Edits to a minibinder against an IrrE N-terminal-like domain-containing protein

The starting design was a two-helix minibinder of 64 residues that could not be placed reliably on its target, an IrrE N-terminal-like domain-containing protein from Bacillota. Every structure and effect reported here came from computational modelling of the interface, not from measurement.

Target sequence: MIKNIVVELVKKYKTNCPFALAKELNINITYEPLGQTMGYYTKDFRIKFIHINQHLIKKERIFTCAHELGHAVVHTNVNTPFLKRHTLFSVAKIEREANTFAVELLLPDSTLQEYQEASLYTLADIAGIPKKLAELKKF

Starting binder sequence: DKEIKKEVEKQLRNSKELLEVKKKEYIKLKKEGKEKEAAIVDFEIGFITALITTSEVILNLLNQ

Here is the predicted structure of the unmutated complex.
Amino acid sequence: MIKNIVVELVKKYKTNCPFALAKELNINITYEPLGQTMGYYTKDFRIKFIHINQHLIKKERIFTCAHELGHAVVHTNVNTPFLKRHTLFSVAKIEREANTFAVELLLPDSTLQEYQEASLYTLADIAGIPKKLAELKKF
Amino acid sequence: DKEIKKEVEKQLRNSKELLEVKKKEYIKLKKEGKEKEAAIVDFEIGFITALITTSEVILNLLNQ
């Protein structure tokens, strides 16, 4: 399950920051003008890269990094730009898993327990999670 | 090694050349009002840009 992978990763490295986790996992983060695309995960010459659109605002960069980290951890050998061009069904499952990874990473259960008075959507917004994706959080 | 470096340098050169071709194609499509076609080329530009950055990072690592 995606949540278990996230929990173990956070436990091992003592952080839920996607940028810090990328560093711990030897994943290079680069910023490029990617047009309308938020980011990509690629593995070239056995080196892992998260590419982030340089025009994103801070909240968008955080979510994008977490999403692409999901690909790096769960879909390690899949170059995501190539997959997005070739199969709609496989893309939907793989993107849902990466979104689930990002949601679980950025919005841990401890945050929900600490701020029980706040709605899930308020906490997701603070964490940088797009509103429609907050419902991927599993309890 | 020397063979991997040659392959990365070739990828970098080819990617830079293709990027310039796609940028010109993008500008032409935008001027012609072909927004859907321009969006496809914009996606390709993003992918090629990522390949260029990747190649440059790898070359810097190999030169250390």

Each trial edited the reference, meaning the best design so far, and was compared with it. Edits were carried forward only where stated.

Trial 1. Binder Glu7, in helix 1, was changed to Val, and Val57, in helix 2, to Tyr. Neither had assignable contacts. The variant ranked worse. Its placement remained uncertain, so contacts could not explain the decline.

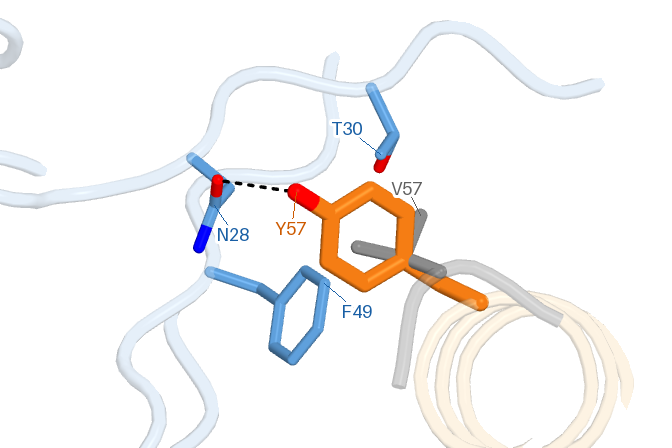
Val57 to Tyr near target Asn28, Thr30 and Phe49, with the old side chain gray, the new one orange and target residues blue. Throughout, dashed lines are the polar contacts of just the one model drawn; the text counts only contacts that most of the models share.

Trial 2. Binder Leu61, near the end of helix 2 and without a known partner, became Ile. The ranking was essentially unchanged. Swapping these similar hydrophobic side chains left the binding mode unresolved.

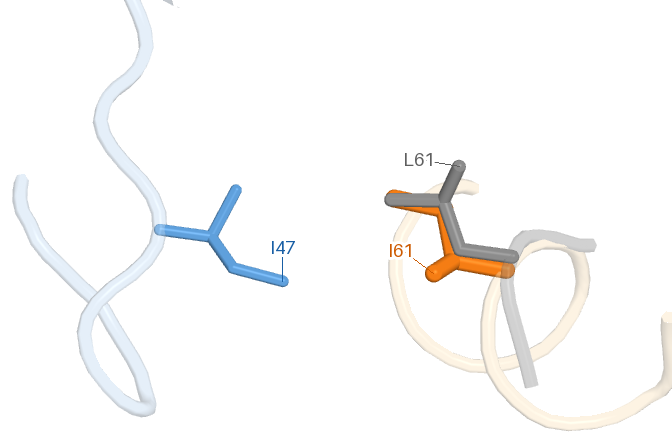
Leu61 to Ile beside target Ile47.

Trial 3. Two helix 2 residues with no defined contacts were shortened, Ala50 to Gly and Thr54 to Ser. The predicted effect was positive, and the variant became the reference. A defined pose emerged, with Gly50 lying lightly against target strand residues Glu32, Tyr40 and His51. Ser54 hydrogen-bonded to target Asp44 and packed against target Phe49. Less bulk may have let the helix settle onto the strands, although neither edit could be credited alone.

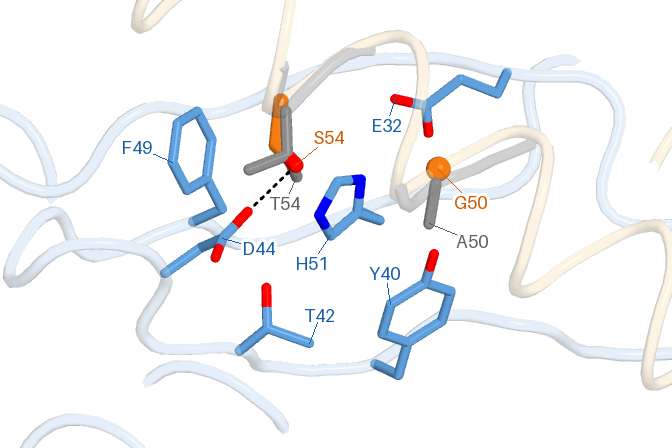
Thr54 to Ser and Ala50 to Gly among target Glu32, Tyr40, Thr42, Asp44, Phe49 and His51.

Trial 4. Binder Ile4, which grazed target Phe45 from helix 1, became Leu, and Gly50, close to target Glu32, Tyr40 and His51, became Ser. The predicted effect was neutral. Leu4 packed against Phe45, and Ser50 against Tyr40 and His51. Binder Phe43 replaced binder Phe47 against Tyr40, while binder Thr53 lost its hydrogen bond to Glu32. Gains and losses apparently balanced.

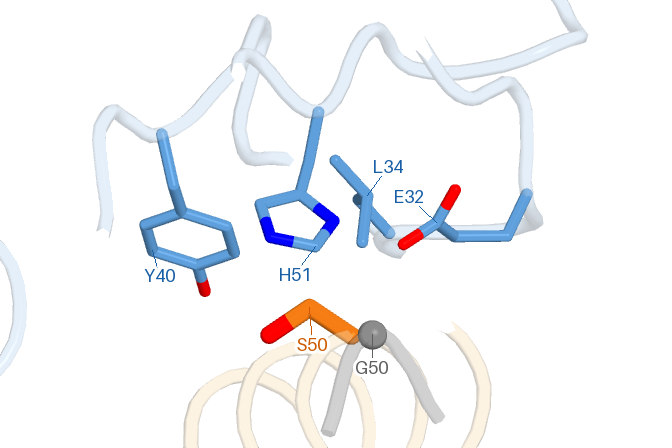
Gly50 to Ser among target Glu32, Leu34, Tyr40 and His51.

Trial 5. Binder Ile4, at the edge of target Phe45, was changed to Leu alone. The design ranked about level with the reference. Leu4 again met the ring more fully, to no evident benefit. This implied that Ser50 had also been roughly neutral.

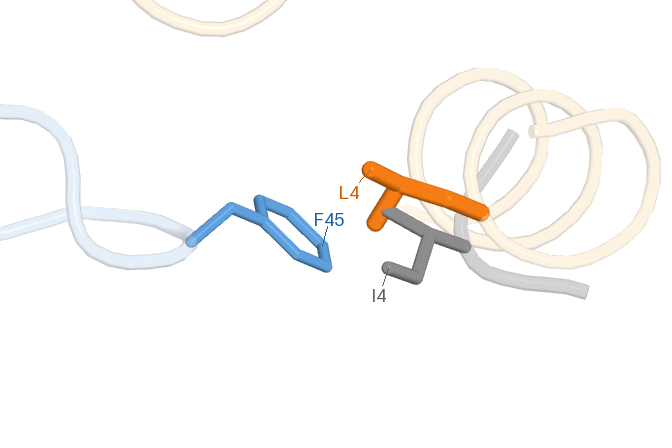
Ile4 to Leu beside target Phe45.

Trial 6. Binder Gly50, facing target Glu32, Tyr40 and His51, was replaced by His. By the model, the variant was far less likely to bind. It could no longer be placed reliably, probably because a space that accepted Ser could not hold a ring.

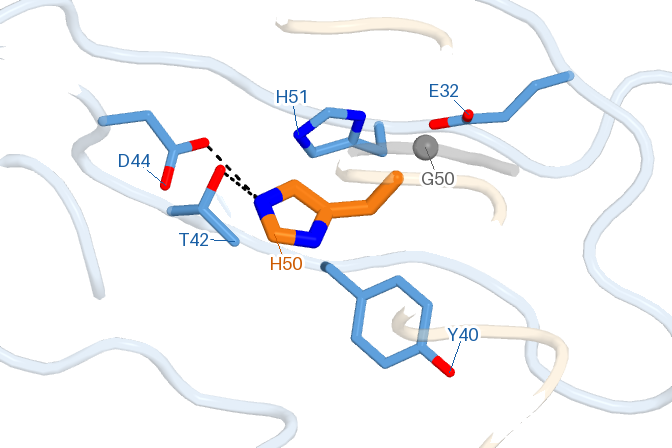
Gly50 to His among target Glu32, Tyr40, Thr42, Asp44 and His51.

Trial 7. The same Gly50, with its light contacts on the target strands, was changed to Tyr. This edit was computed to be highly unfavorable. The defined pose again disappeared, consistent with a size limit where the helix approached the target closely.

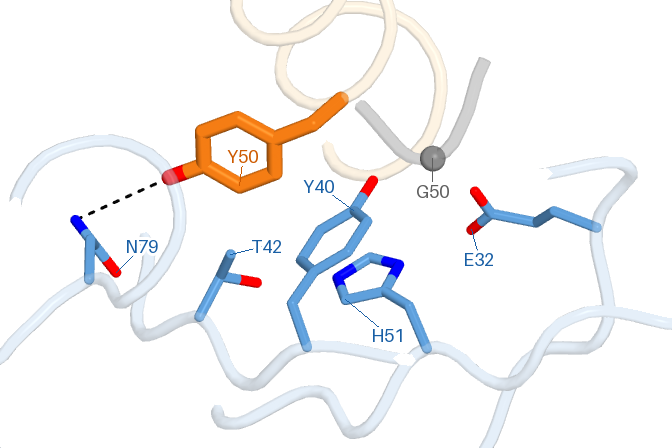
Gly50 to Tyr among target Glu32, Tyr40, Thr42, His51 and Asn79.

Trial 8. Binder Ser54, hydrogen-bonded to target Asp44 and resting on target Phe49, became Val. The design ranked far worse. No dependable pose remained. Val lacks the hydroxyl and, like the original Thr, branches next to the backbone, so both lost polarity and crowding were plausible causes.

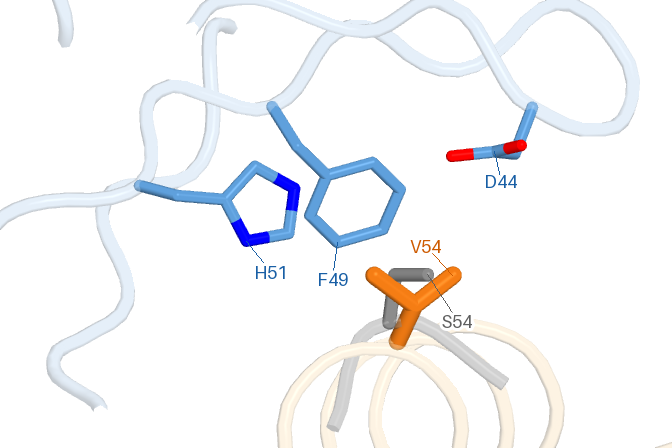
Ser54 to Val near target Asp44, Phe49 and His51.

Trial 9. In helix 1, binder Gln11 hydrogen-bonded to target Asp44 and packed against target Phe45; it was changed to Arg. The edit was expected to reduce affinity. Arg11 formed a salt bridge with Asp44 but left Phe45, which binder Ile4 now met, and binder Ile58 lost its packing against Asp44. The charge pair apparently did not repay the disturbance caused by the longer side chain.

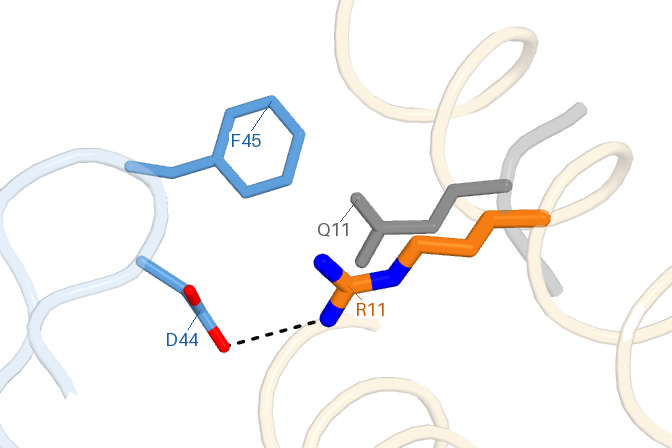
Gln11 to Arg beside target Asp44 and Phe45.

Trial 10. In helix 2, binder Glu44, salt-bridged to target Arg85, and binder Thr49, packed against target Glu32 and Pro33, both became Asp. The predicted effect was negative. The salt bridge survived, but the new Asp49 only brushed its partners. Weaker packing and a negative charge beside Glu32 were likely contributors, though the edits were not separated.

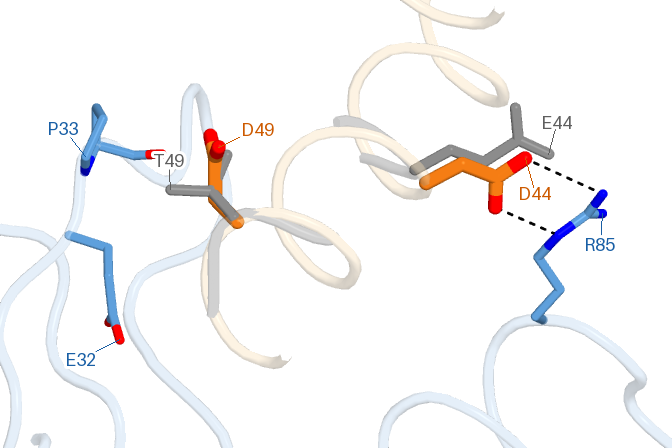
Thr49 to Asp and Glu44 to Asp, with target Glu32, Pro33 and Arg85.

Trial 11. Binder Val8, which lay against target Phe45 from helix 1, became Met. The model made binding much less likely. The placement became uncertain, suggesting that the long, flexible side chain could not reproduce the compact fit of Val.

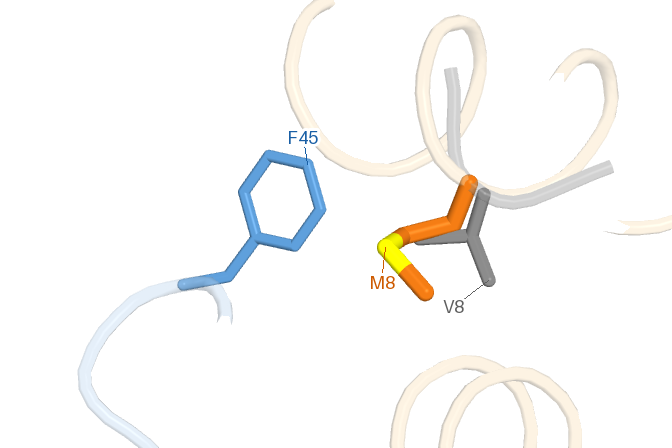
Val8 to Met beside target Phe45.

Trial 12. Binder Phe43, in helix 2 and packed against target loop residue Thr37, was changed to Val. The edit was computed to be favorable and was carried forward. Val43 made only slight contact with Thr37, and binder Ser54 lost its hydrogen bond to target Asp44. These contacts did not explain the gain, though removing the ring may have eased crowding near the loop.

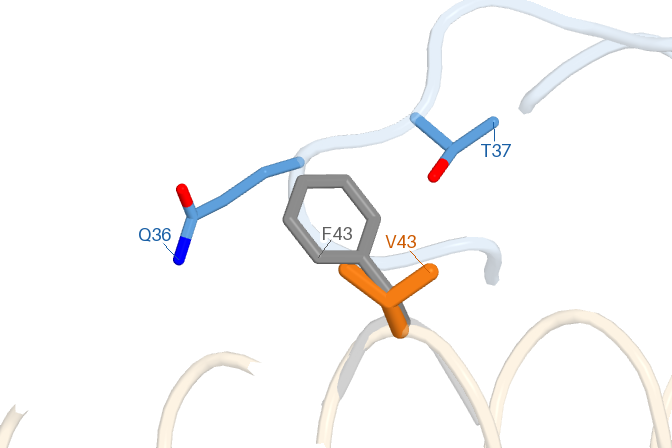
Phe43 to Val near target Gln36 and Thr37.

Trial 13. Binder Glu44, now only grazing target Arg85, became Asp, and Ser54, resting on target Phe49, became Asn. The pair ranked worse. Yet the binder's Asp44 formed a salt bridge with Arg85, and Asn54 hydrogen-bonded to target Thr42 and His51 while keeping Phe49. Binder Thr49 lost its packing against target Pro33. The larger Asn may have shifted the helix, but the Glu44 edit, shared with trial 10, could also have been responsible.

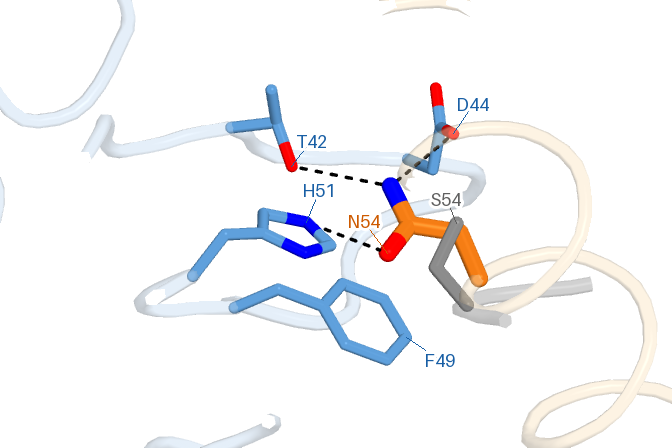
Ser54 to Asn among target Thr42, Asp44, Phe49 and His51.

Trial 14. Binder Gly46, in helix 2 and loosely touching target Pro33, Leu34 and Tyr40, was changed to Ala. The edit was expected to enhance affinity greatly, and the variant became the reference. Ala46 packed against Leu34 and target Thr37 and made a backbone hydrogen bond with Tyr40. Binder Asp42 gained a hydrogen bond to the backbone of target Gln36, and Ser54 regained its bond to target Asp44. The methyl group probably filled a small gap while steadying the helix.

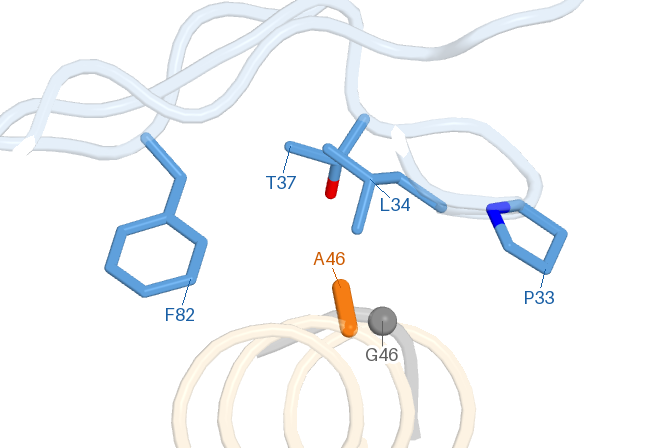
Gly46 to Ala among target Pro33, Leu34, Thr37 and Phe82.

Trial 15. Binder Leu61, in marginal contact with target Ile47, became Pro. The predicted effect was strongly negative. Pro61 had no persistent partner. Binder Gln11 traded its hydrogen bond to target Asp44 for packing against target Phe45, and Thr53 lost its bond to target Glu32. Proline, which cannot donate a backbone hydrogen bond, probably distorted the helix end and shifted the interface.

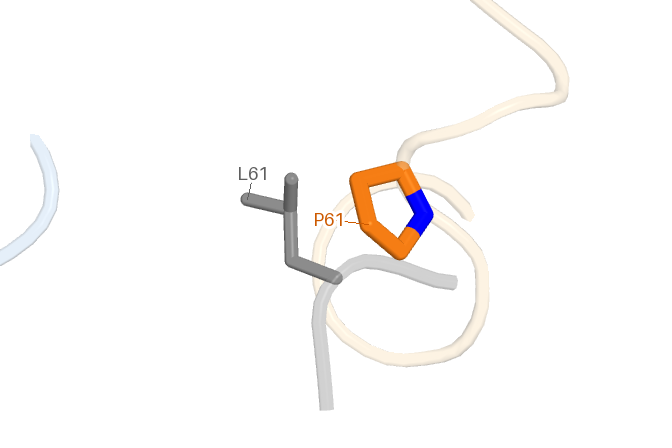
Leu61 to Pro, with the old binder laid onto the new pose and no target residue near enough to draw.

Trial 16. In helix 2, binder Ser55, just touching target Asp44, became Gln, and Ile58, packed against target Asp44, Phe45, Ile47 and Phe49, became Met. The variant was much less likely to bind, by the model. Gln55 made no lasting contact, and Met58 lost Phe49. Binder Gln11 and Ser54 lost their hydrogen bonds to Asp44, with Ser54 bonding to target His51 instead, and binder Glu7 left Phe45. Either enlarged or reshaped side chain could have unsettled this cluster.

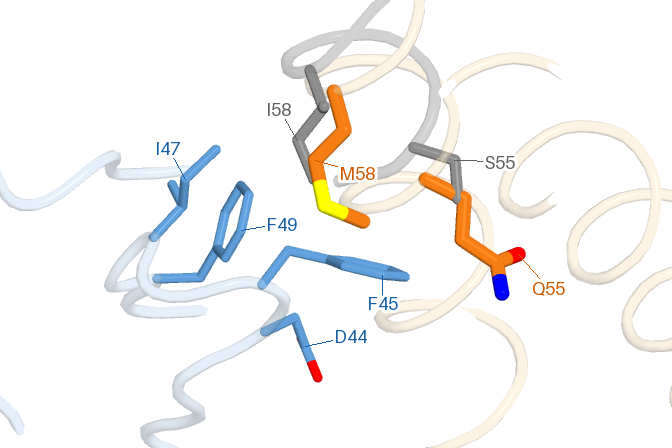
Ile58 to Met and Ser55 to Gln, with target Asp44, Phe45, Ile47 and Phe49.

Trial 17. Binder Leu61, still at the fringe of target Ile47, was shortened to Ala. The ranking hardly moved. Ala61 had no stable contact, while binder Ser54 gained packing against target Asp44. The Leu side chain thus seemed dispensable, supporting a backbone explanation for the effect of Pro.

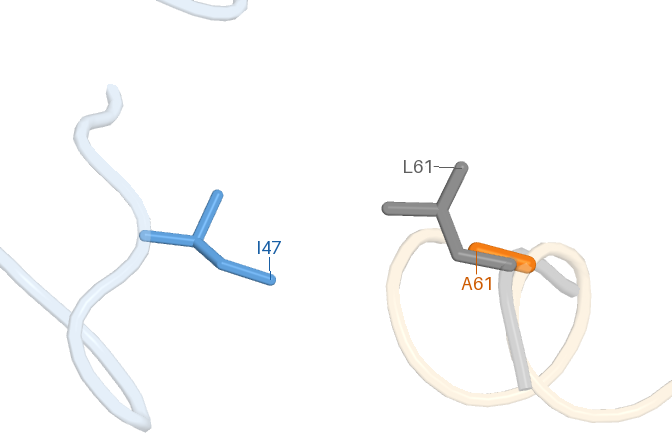
Leu61 to Ala near target Ile47.

Trial 18. Binder Ser54, bonded to target Asp44 and lying against target Phe49, was changed to Ile. This was computed to be very unfavorable. As with Val, the pose became unreliable, suggesting little room for a branched hydrophobic side chain.

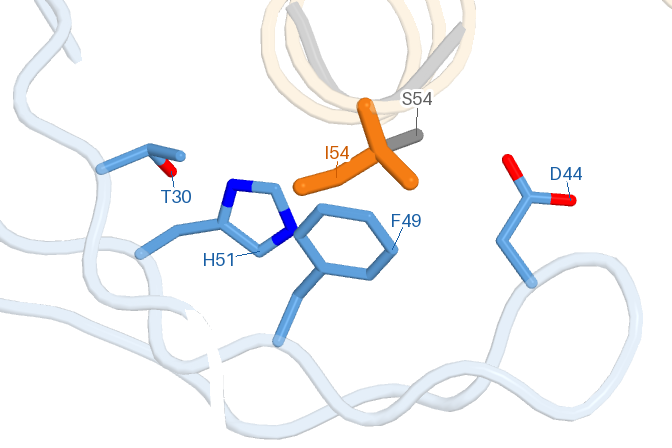
Ser54 to Ile, with the variant laid onto the earlier design's pose, near target Thr30, Asp44, Phe49 and His51.

The best design was that of trial 14, carrying Phe43 to Val, Gly46 to Ala, Ala50 to Gly and Thr54 to Ser. It ranked far better than the start and had a confidently predicted interface.

Final binder sequence: DKEIKKEVEKQLRNSKELLEVKKKEYIKLKKEGKEKEAAIVDVEIAFITGLITSSEVILNLLNQ

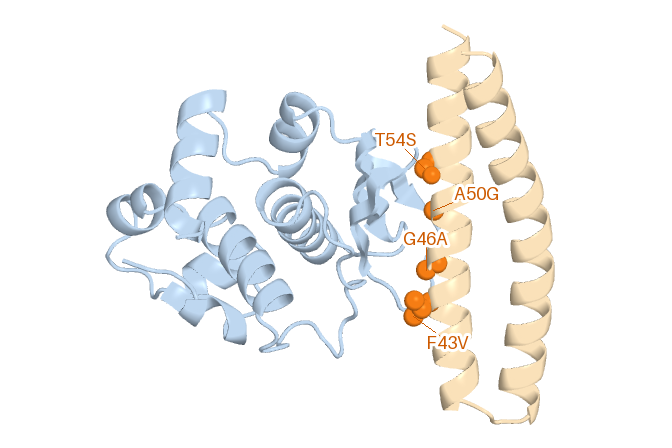
The final complex, with the target pale blue, the binder pale orange and side chains that differ from the start as orange spheres.

The predictions favored small residues where helix 2 crossed the target: Ala46 against target Leu34 and Thr37, Gly or Ser at binder position 50, and Ser54 beside target Asp44 and Phe49. Around these, binder Val43 and Phe47 packed against target Phe82, Thr49 against target Glu32, Pro33 and Leu34, and Val57 against target Phe49, while binder Asp42 and Thr53 hydrogen-bonded to target Gln36 and Glu32, respectively. Near target Asp44 and Phe45, the model preferred compact Val8 and neutral Gln11 on the binder, with Glu7 and Ile58 adding packing. It disfavored rings at binder position 50, branched hydrophobic residues at 54, longer side chains at 8 and 11, and Pro at 61, as well as the paired edits that included Asp49 or Met58. Overall, a close fit appeared to matter more than added salt bridges or hydrogen bonds.